The target was a cyclic nucleotide-binding domain-containing protein from Roseicyclus sp. Its binding site lay across several helices, including the C-terminal helical region, and the adjoining loops.

Target sequence: MRKDDILGLNLDHYPRQSFGAGDVVLSDGSETDRMLVVIDGRLGIDRVSKPLGPGDIVKSIEFFGASHYAGEVRGRGPGQVAVLPRGAVRACLDAQGAMTWNLACALAIEAIAASKEHA

Starting nanobody sequence: QVQLQESGGGLVQPGGSLRLSCAASGSIENIEAMGWYRQTPGNQRELVATILVGILPLYADSLKGRFTISRENAENTVYLQMNSLKPEDTAIYYCKYIIPGPNDGLVPYWGQGTQVTVSS

A model of the two together, with the target as the first chain:
Amino acid sequence: MRKDDILGLNLDHYPRQSFGAGDVVLSDGSETDRMLVVIDGRLGIDRVSKPLGPGDIVKSIEFFGASHYAGEVRGRGPGQVAVLPRGAVRACLDAQGAMTWNLACALAIEAIAASKEHA
Amino acid sequence: QVQLQESGGGLVQPGGSLRLSCAASGSIENIEAMGWYRQTPGNQRELVATILVGILPLYADSLKGRFTISRENAENTVYLQMNSLKPEDTAIYYCKYIIPGPNDGLVPYWGQGTQVTVSS
Repeated sequence: MRKDDILGLNLDHYPRQSFGAGDVVLSDGSETDRMLVVIDGRLGIDRVSKPLGPGDIVKSIEFFGASHYAGEVRGRGPGQVAVLPRGAVRACLDAQGAMTWNLACALAIEAIAASKEHA
Repeated sequence: QVQLQESGGGLVQPGGSLRLSCAASGSIENIEAMGWYRQTPGNQRELVATILVGILPLYADSLKGRFTISRENAENTVYLQMNSLKPEDTAIYYCKYIIPGPNDGLVPYWGQGTQVTVSS
């Protein structure tokens, strides 16, 4: 799951964003122009879900399936995320296969469509 | 043809755990994705989690931390560990594999479903 299982990328080669308790790490409506991966600490995604921890990808469904993130993500204490540009993620998936990026996006779009049927 | 065999469903009390497994009959190469979906009456199937094989997992955020997807490399088997189960997790759970087809397309294969019931 961690760096060995995530895209095959060495996360040490990407910028880090530090956060503290209550800091907004991801703003509602921000563009899905980067993927955030927790390196250290915990992030809160909502009041009912368990916080994200090391190795977790922040809102991966929105990253692949939407143009903008929905909802806000805040630190639950001090920590860091790695910031992977969308283009770097795409290049990694393109290297895996011609359809890999499109498959990830299609699965995420499907998931978003199903969740909007919530009533 | 590819056939998927699900197991591990059943009746469990709230707070309990279940581990679902899904195995494909025969040998299959080049599986692109392996995943779990669930369906409640009157609703569409929704993604629980999927693995883009060799790349990364995707999870419904609301289930992250309670449910964990994993795979067994040697057997082309995908698992879903479900912890801290709640009545709203009651559903039919389906596994799905996506495998390259002969026309450069991707072909989904679905299991027959396994019932998970969380009730006191």

All structures were predicted, and every outcome was computed from them rather than measured. Residues are numbered sequentially along each chain, not by an antibody scheme, and mutations always refer to the binder.

## Design 1

A33Y was predicted to be strongly deleterious relative to the starting design. Binder Ala33, in CDR1, had only grazed target Leu103. With tyrosine, no reliable binding pose emerged, possibly because the ring found too little room against the helix.

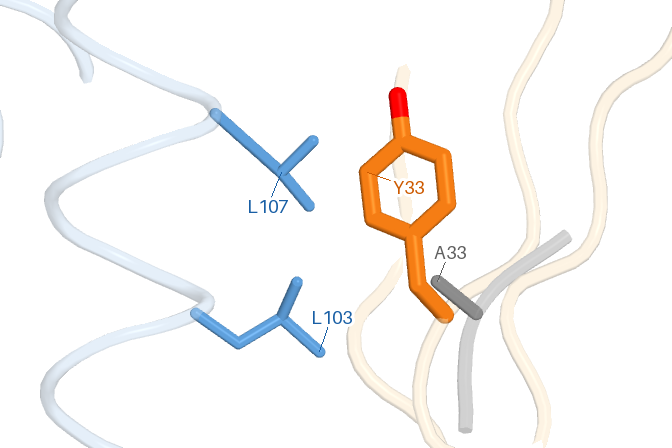
A33Y beside target Leu103 and Leu107, with the old side chain in gray, the new in orange and target residues in blue. Here and below, any dashes link polar atoms that lie close in one sampled model; the text follows the consensus of the predictions, so the two can differ.

## Design 2

With E32H, T50M and L58D, predicted affinity fell sharply. Binder Glu32 (CDR1) and Thr50 (CDR2) had made marginal contacts, whereas Leu58 (CDR2) had rested against target Phe64. The variant could not be placed confidently. Burying a carboxylate beside that ring would probably be costly, although the mutations were not separated.

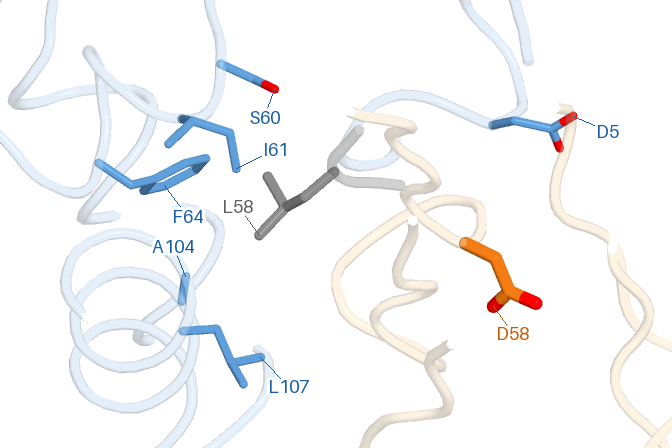
L58D laid onto the earlier pose, near target Ser60, Phe64 and Ala104.

## Design 3

L52R, L56I and L58F, all in CDR2, were together predicted to be highly deleterious. Binder Leu52 had contacted target Leu103 and Ala104, while binder Leu56 had met target Leu7, Ile57 and Phe64, sharing the last with binder Leu58. No dependable pose remained, suggesting that this nonpolar surface tolerated the added charge or altered shapes poorly.

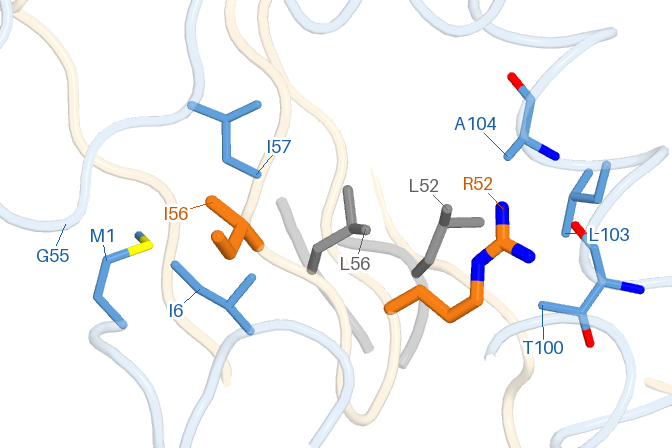
L52R and L56I laid onto the earlier pose, near target Ile57, Leu103 and Ala104.

## Design 4

T50F, I55L and L106K lowered predicted affinity. In CDR2, Phe50 made fuller contact with target Leu107 than threonine had, but Leu55 lacked isoleucine's backbone hydrogen bond to target Leu7 and its packing against target Gln96 and Thr100. In CDR3, Lys106 kept target Leu103 and added Met99. The pose shifted, and binder Leu56 traded target Leu7 and Phe64 for Ile6, so the losses may have outweighed the gains.

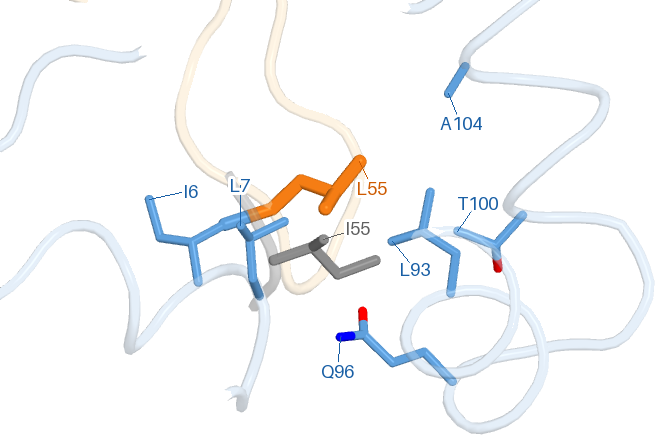
I55L among target Leu7, Leu93, Gln96 and Thr100.

## Design 5

Pairing L52F with I98Y produced a large fall in predicted affinity. Binder Leu52 and Ile98 (CDR3) had both leaned on target Leu103. Two aromatic rings may have crowded that spot, but the variant's placement was too uncertain to tell. The starting nanobody remained the best design so far.

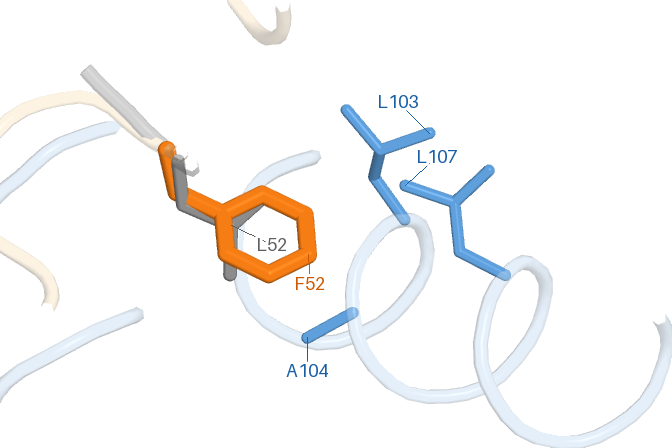
L52F beside target Leu103, Ala104 and Leu107.

## Design 6

I55G, P102G and D104N were jointly predicted to be beneficial, and all were carried forward. Binder Gly55 gave up isoleucine's contacts, but its neighbours gained others: Leu52 reached target Thr100, Val53 met target Gln96, and the Gly54 backbone hydrogen-bonded to that glutamine. Binder Asp61 lost its salt bridge to target Lys59. Glycine may have let CDR2 settle differently. CDR3 positions 102 and 104 had no persistent contact before or after, though an indirect contribution could not be excluded.

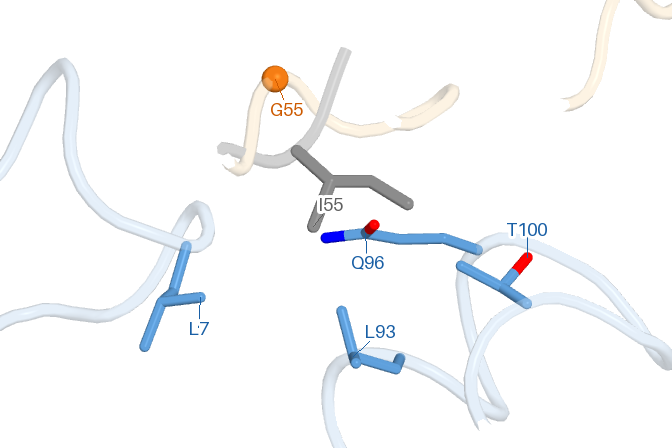
I55G near target Leu7, Leu93, Gln96 and Thr100.

## Design 7

G54A was predicted to be deleterious relative to design 6. Alanine lay against target Gln96 in place of glycine's backbone hydrogen bond, and binder Val53 lost contact with the same residue. The added packing apparently did not repay those losses in this version of the loop.

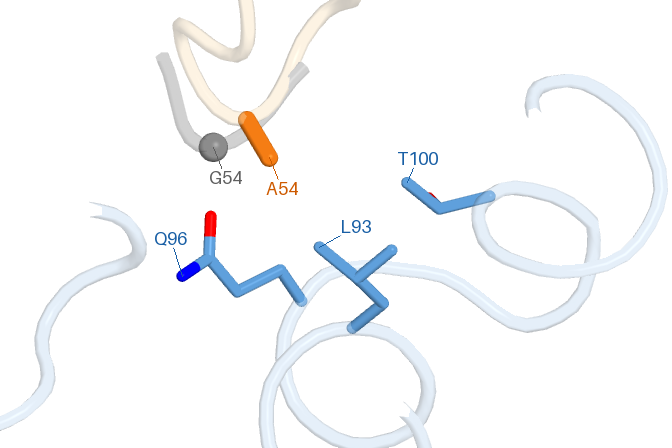
G54A beside target Leu93, Gln96 and Thr100.

## Design 8

P57W left predicted affinity essentially unchanged and was not kept. In CDR2, Pro57 had brushed target Ile57 and Ser60, and tryptophan merely brushed target Met1 and Ser60. The large ring seemed to find no pocket to fill.

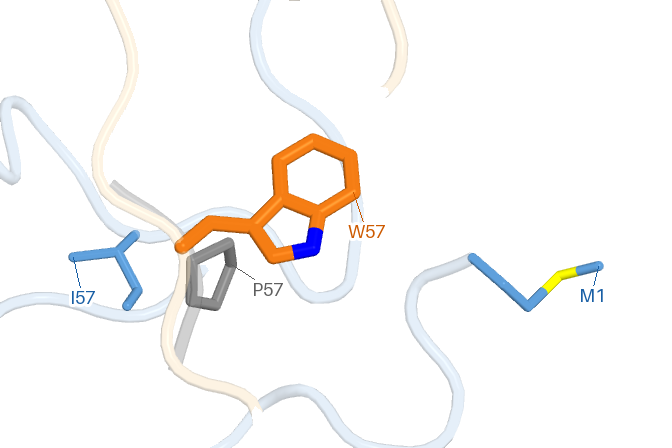
P57W near target Met1 and Ile57.

## Design 9

The combination of L52I, G54Y and Y59I was predicted to be neutral, leaving design 6 as the best design so far. Binder Ile52 kept target Ala104 but exchanged Thr100 and Leu103 for Leu107. Binder Tyr54 replaced the hydrogen bond to target Gln96 with packing, and binder position 59 remained peripheral. Binder Asp61 gained contacts with target Ile45 and Lys59, perhaps offsetting the losses.

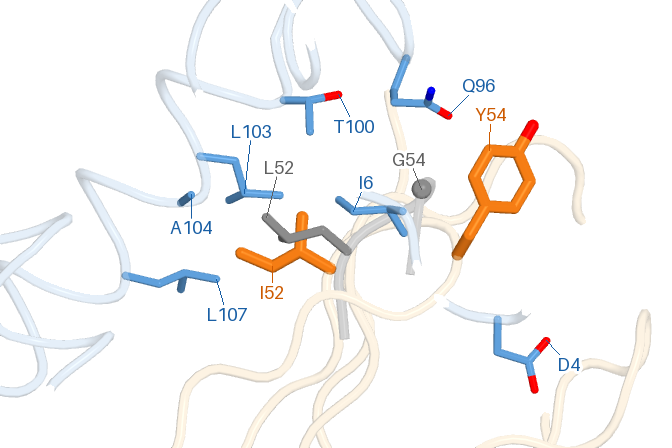
L52I and G54Y near target Gln96, Leu103, Ala104 and Leu107.

## Design 10

With Y59F alone, predicted affinity rose, giving a new best design so far. In CDR2, Tyr59 had skimmed target Ser60 and Ile61, whereas the Phe59 backbone hydrogen-bonded to Ser60. Binder Leu47, Pro57 and Leu58 gained packing against target Ile61, Ile57 and Ser60, respectively. Removing the hydroxyl probably let this stretch sit more snugly.

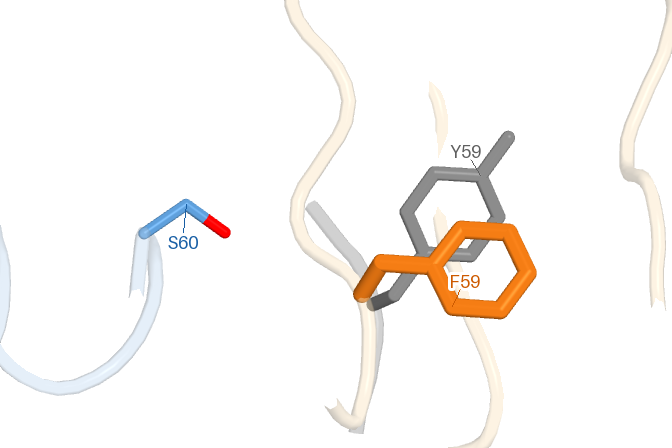
Y59F beside target Ser60.

## Design 11

E29T with F59Y was predicted to be deleterious. Position 29, in CDR1, had no lasting contact in either form. With tyrosine restored, the hydrogen bond to target Ser60 and the packing gained in design 10 disappeared, making the reversion the likelier cause.

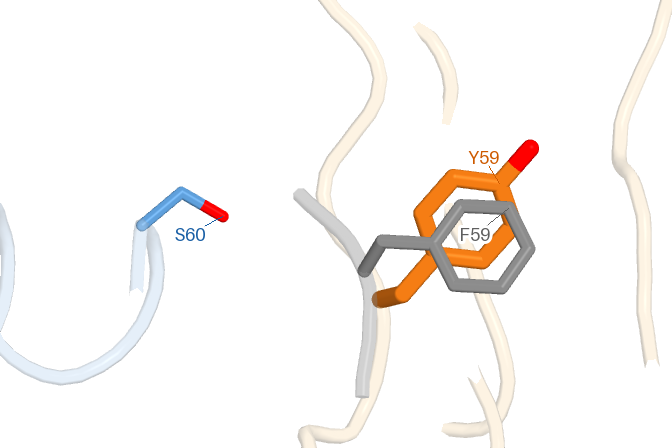
F59Y beside target Ser60.

## Design 12

After G55E, P57Y and I98P, predicted affinity fell far below that of design 10. Binder Glu55 reached target Met1, and binder Tyr57 and Glu32 gained hydrogen bonds to the target backbone. However, binder Pro98 kept only target Leu107, and binder Leu52 also lost target Leu103. Uncovering that leucine, or distorting CDR3 with proline, may have cost more than the polar contacts returned.

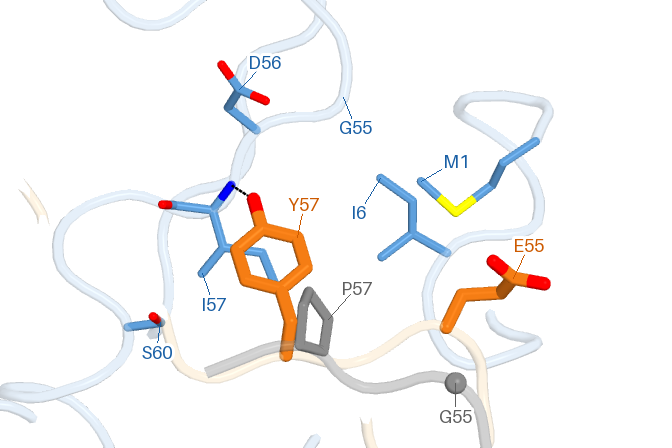
P57Y and G55E near target Met1, Ile6 and Ile57.

## Design 13

P57T and G105S were predicted to be beneficial, and both were retained. Binder Pro57 had rested on target Ile6 and Ile57, whereas threonine only lightly touched target Asp4 and Ser60. CDR3 position 105 had no stable contact either way, and binder Leu58 lost target Leu107. The contacts did not explain the gain.

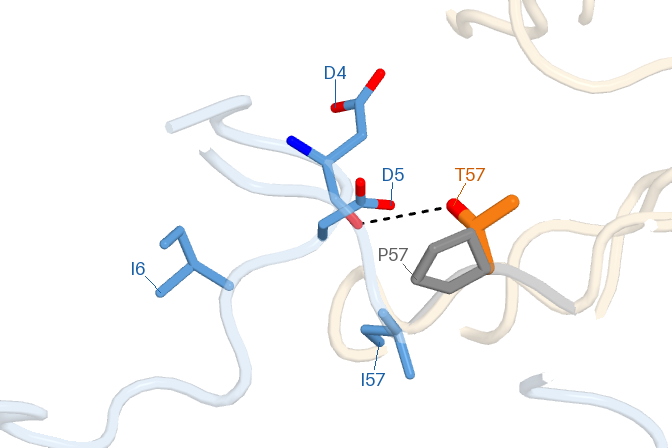
P57T near target Asp4, Asp5, Ile6 and Ile57.

## Design 14

E32D and L56E brought a steep fall in predicted affinity relative to design 13. Binder Leu56 had nestled among target Leu7, Phe64 and Leu93. The variant adopted a different pose, with binder Glu56 hydrogen-bonded to target Asn10 and Tyr14, and binder Asp32 to target Gly87. The hydrophobic patch probably could not accommodate a carboxylate, although E32D may have contributed.

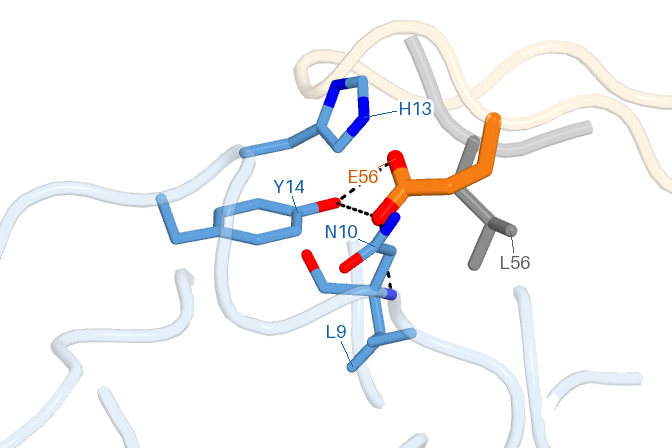
L56E with the old binder laid onto the new pose, near target Asn10 and Tyr14.

## Design 15

L58T was predicted to be strongly deleterious. Binder Leu58 had bridged target Ser60, Phe64 and Ala104, whereas threonine scarcely reached Ser60. Binder Phe59 also lost its hydrogen bond to target Ser60, and binder Lys64 its salt bridge to target Asp56. Leucine's longer, nonpolar side chain thus appeared to anchor the neighbouring interactions too.

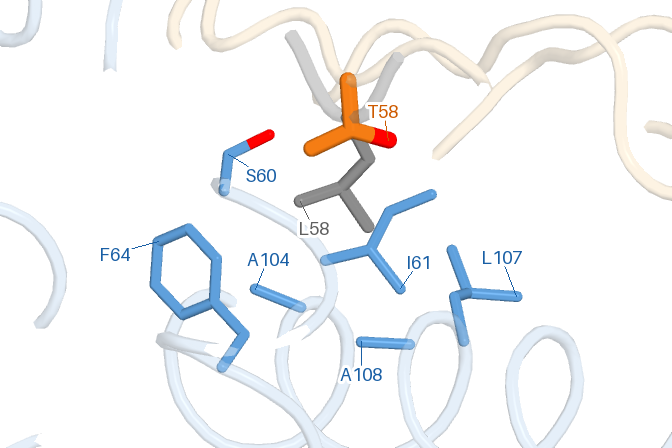
L58T among target Ser60, Phe64 and Ala104.

## Design 16

L52I with G55I was predicted to be neutral and was not adopted. Binder Ile55 recovered its backbone hydrogen bond to target Leu7 and lay against target Leu7, Leu93, Gln96 and Thr100. Binder Ile52 kept target Ala104 but lost Thr100 and Leu103. The two effects may have cancelled.

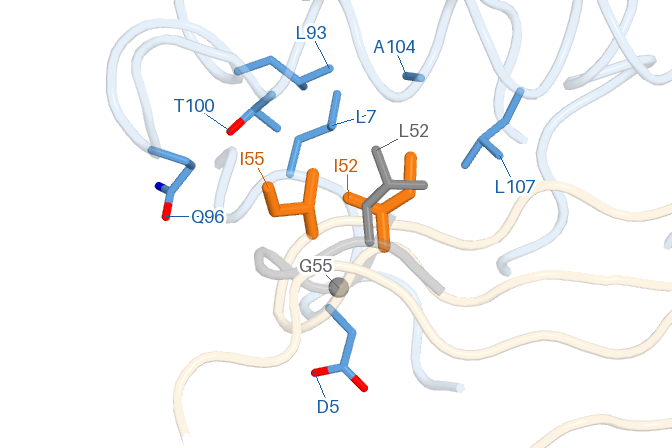
G55I and L52I near target Leu7, Leu93, Gln96, Thr100 and Ala104.

## Overall result

Design 13 was the best overall, with predicted affinity far above the start and a confidently modelled interface. It carried I55G, P57T, Y59F, P102G, D104N and G105S.

Final nanobody sequence: QVQLQESGGGLVQPGGSLRLSCAASGSIENIEAMGWYRQTPGNQRELVATILVGGLTLFADSLKGRFTISRENAENTVYLQMNSLKPEDTAIYYCKYIIPGGNNSLVPYWGQGTQVTVSS

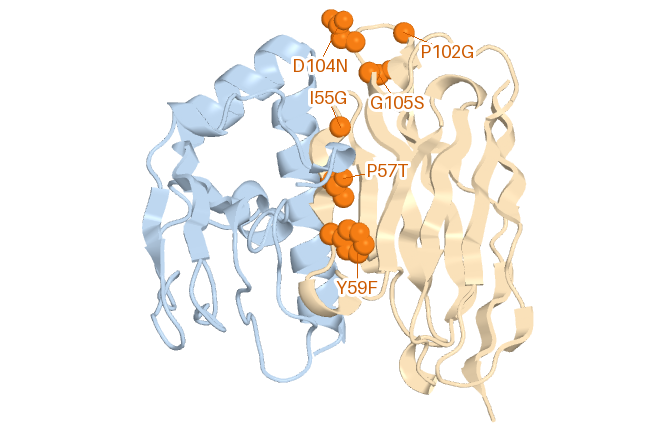
The final complex, with the target in pale blue, the binder in pale orange and side chains differing from the start as orange spheres.

The predictions favored an aliphatic core built on CDR2: binder Leu52 against target Thr100, Leu103 and Ala104; binder Leu56 against target Leu7, Phe64 and Leu93; and binder Leu58 against target Ser60, Phe64 and Ala104. Of these, only Leu58 was tested alone. Binder Ile98 and Leu106 covered target Leu103 from CDR3. In the framework, Leu47 lay on target Ile61 and Ala111, and Lys64 paired with target Asp56.

Around that core, the predictions preferred phenylalanine to tyrosine at binder position 59 and glycine to alanine at 54, while Gly55 and Thr57 were favored only within combinations. They argued against tyrosine at 33 and threonine at 58 and, less directly, against charge at 52, 56 or 58, paired aromatics at 52 and 98, and proline at 98. Overall, they favored keeping the medium-sized hydrophobic anchors and making small changes beside them.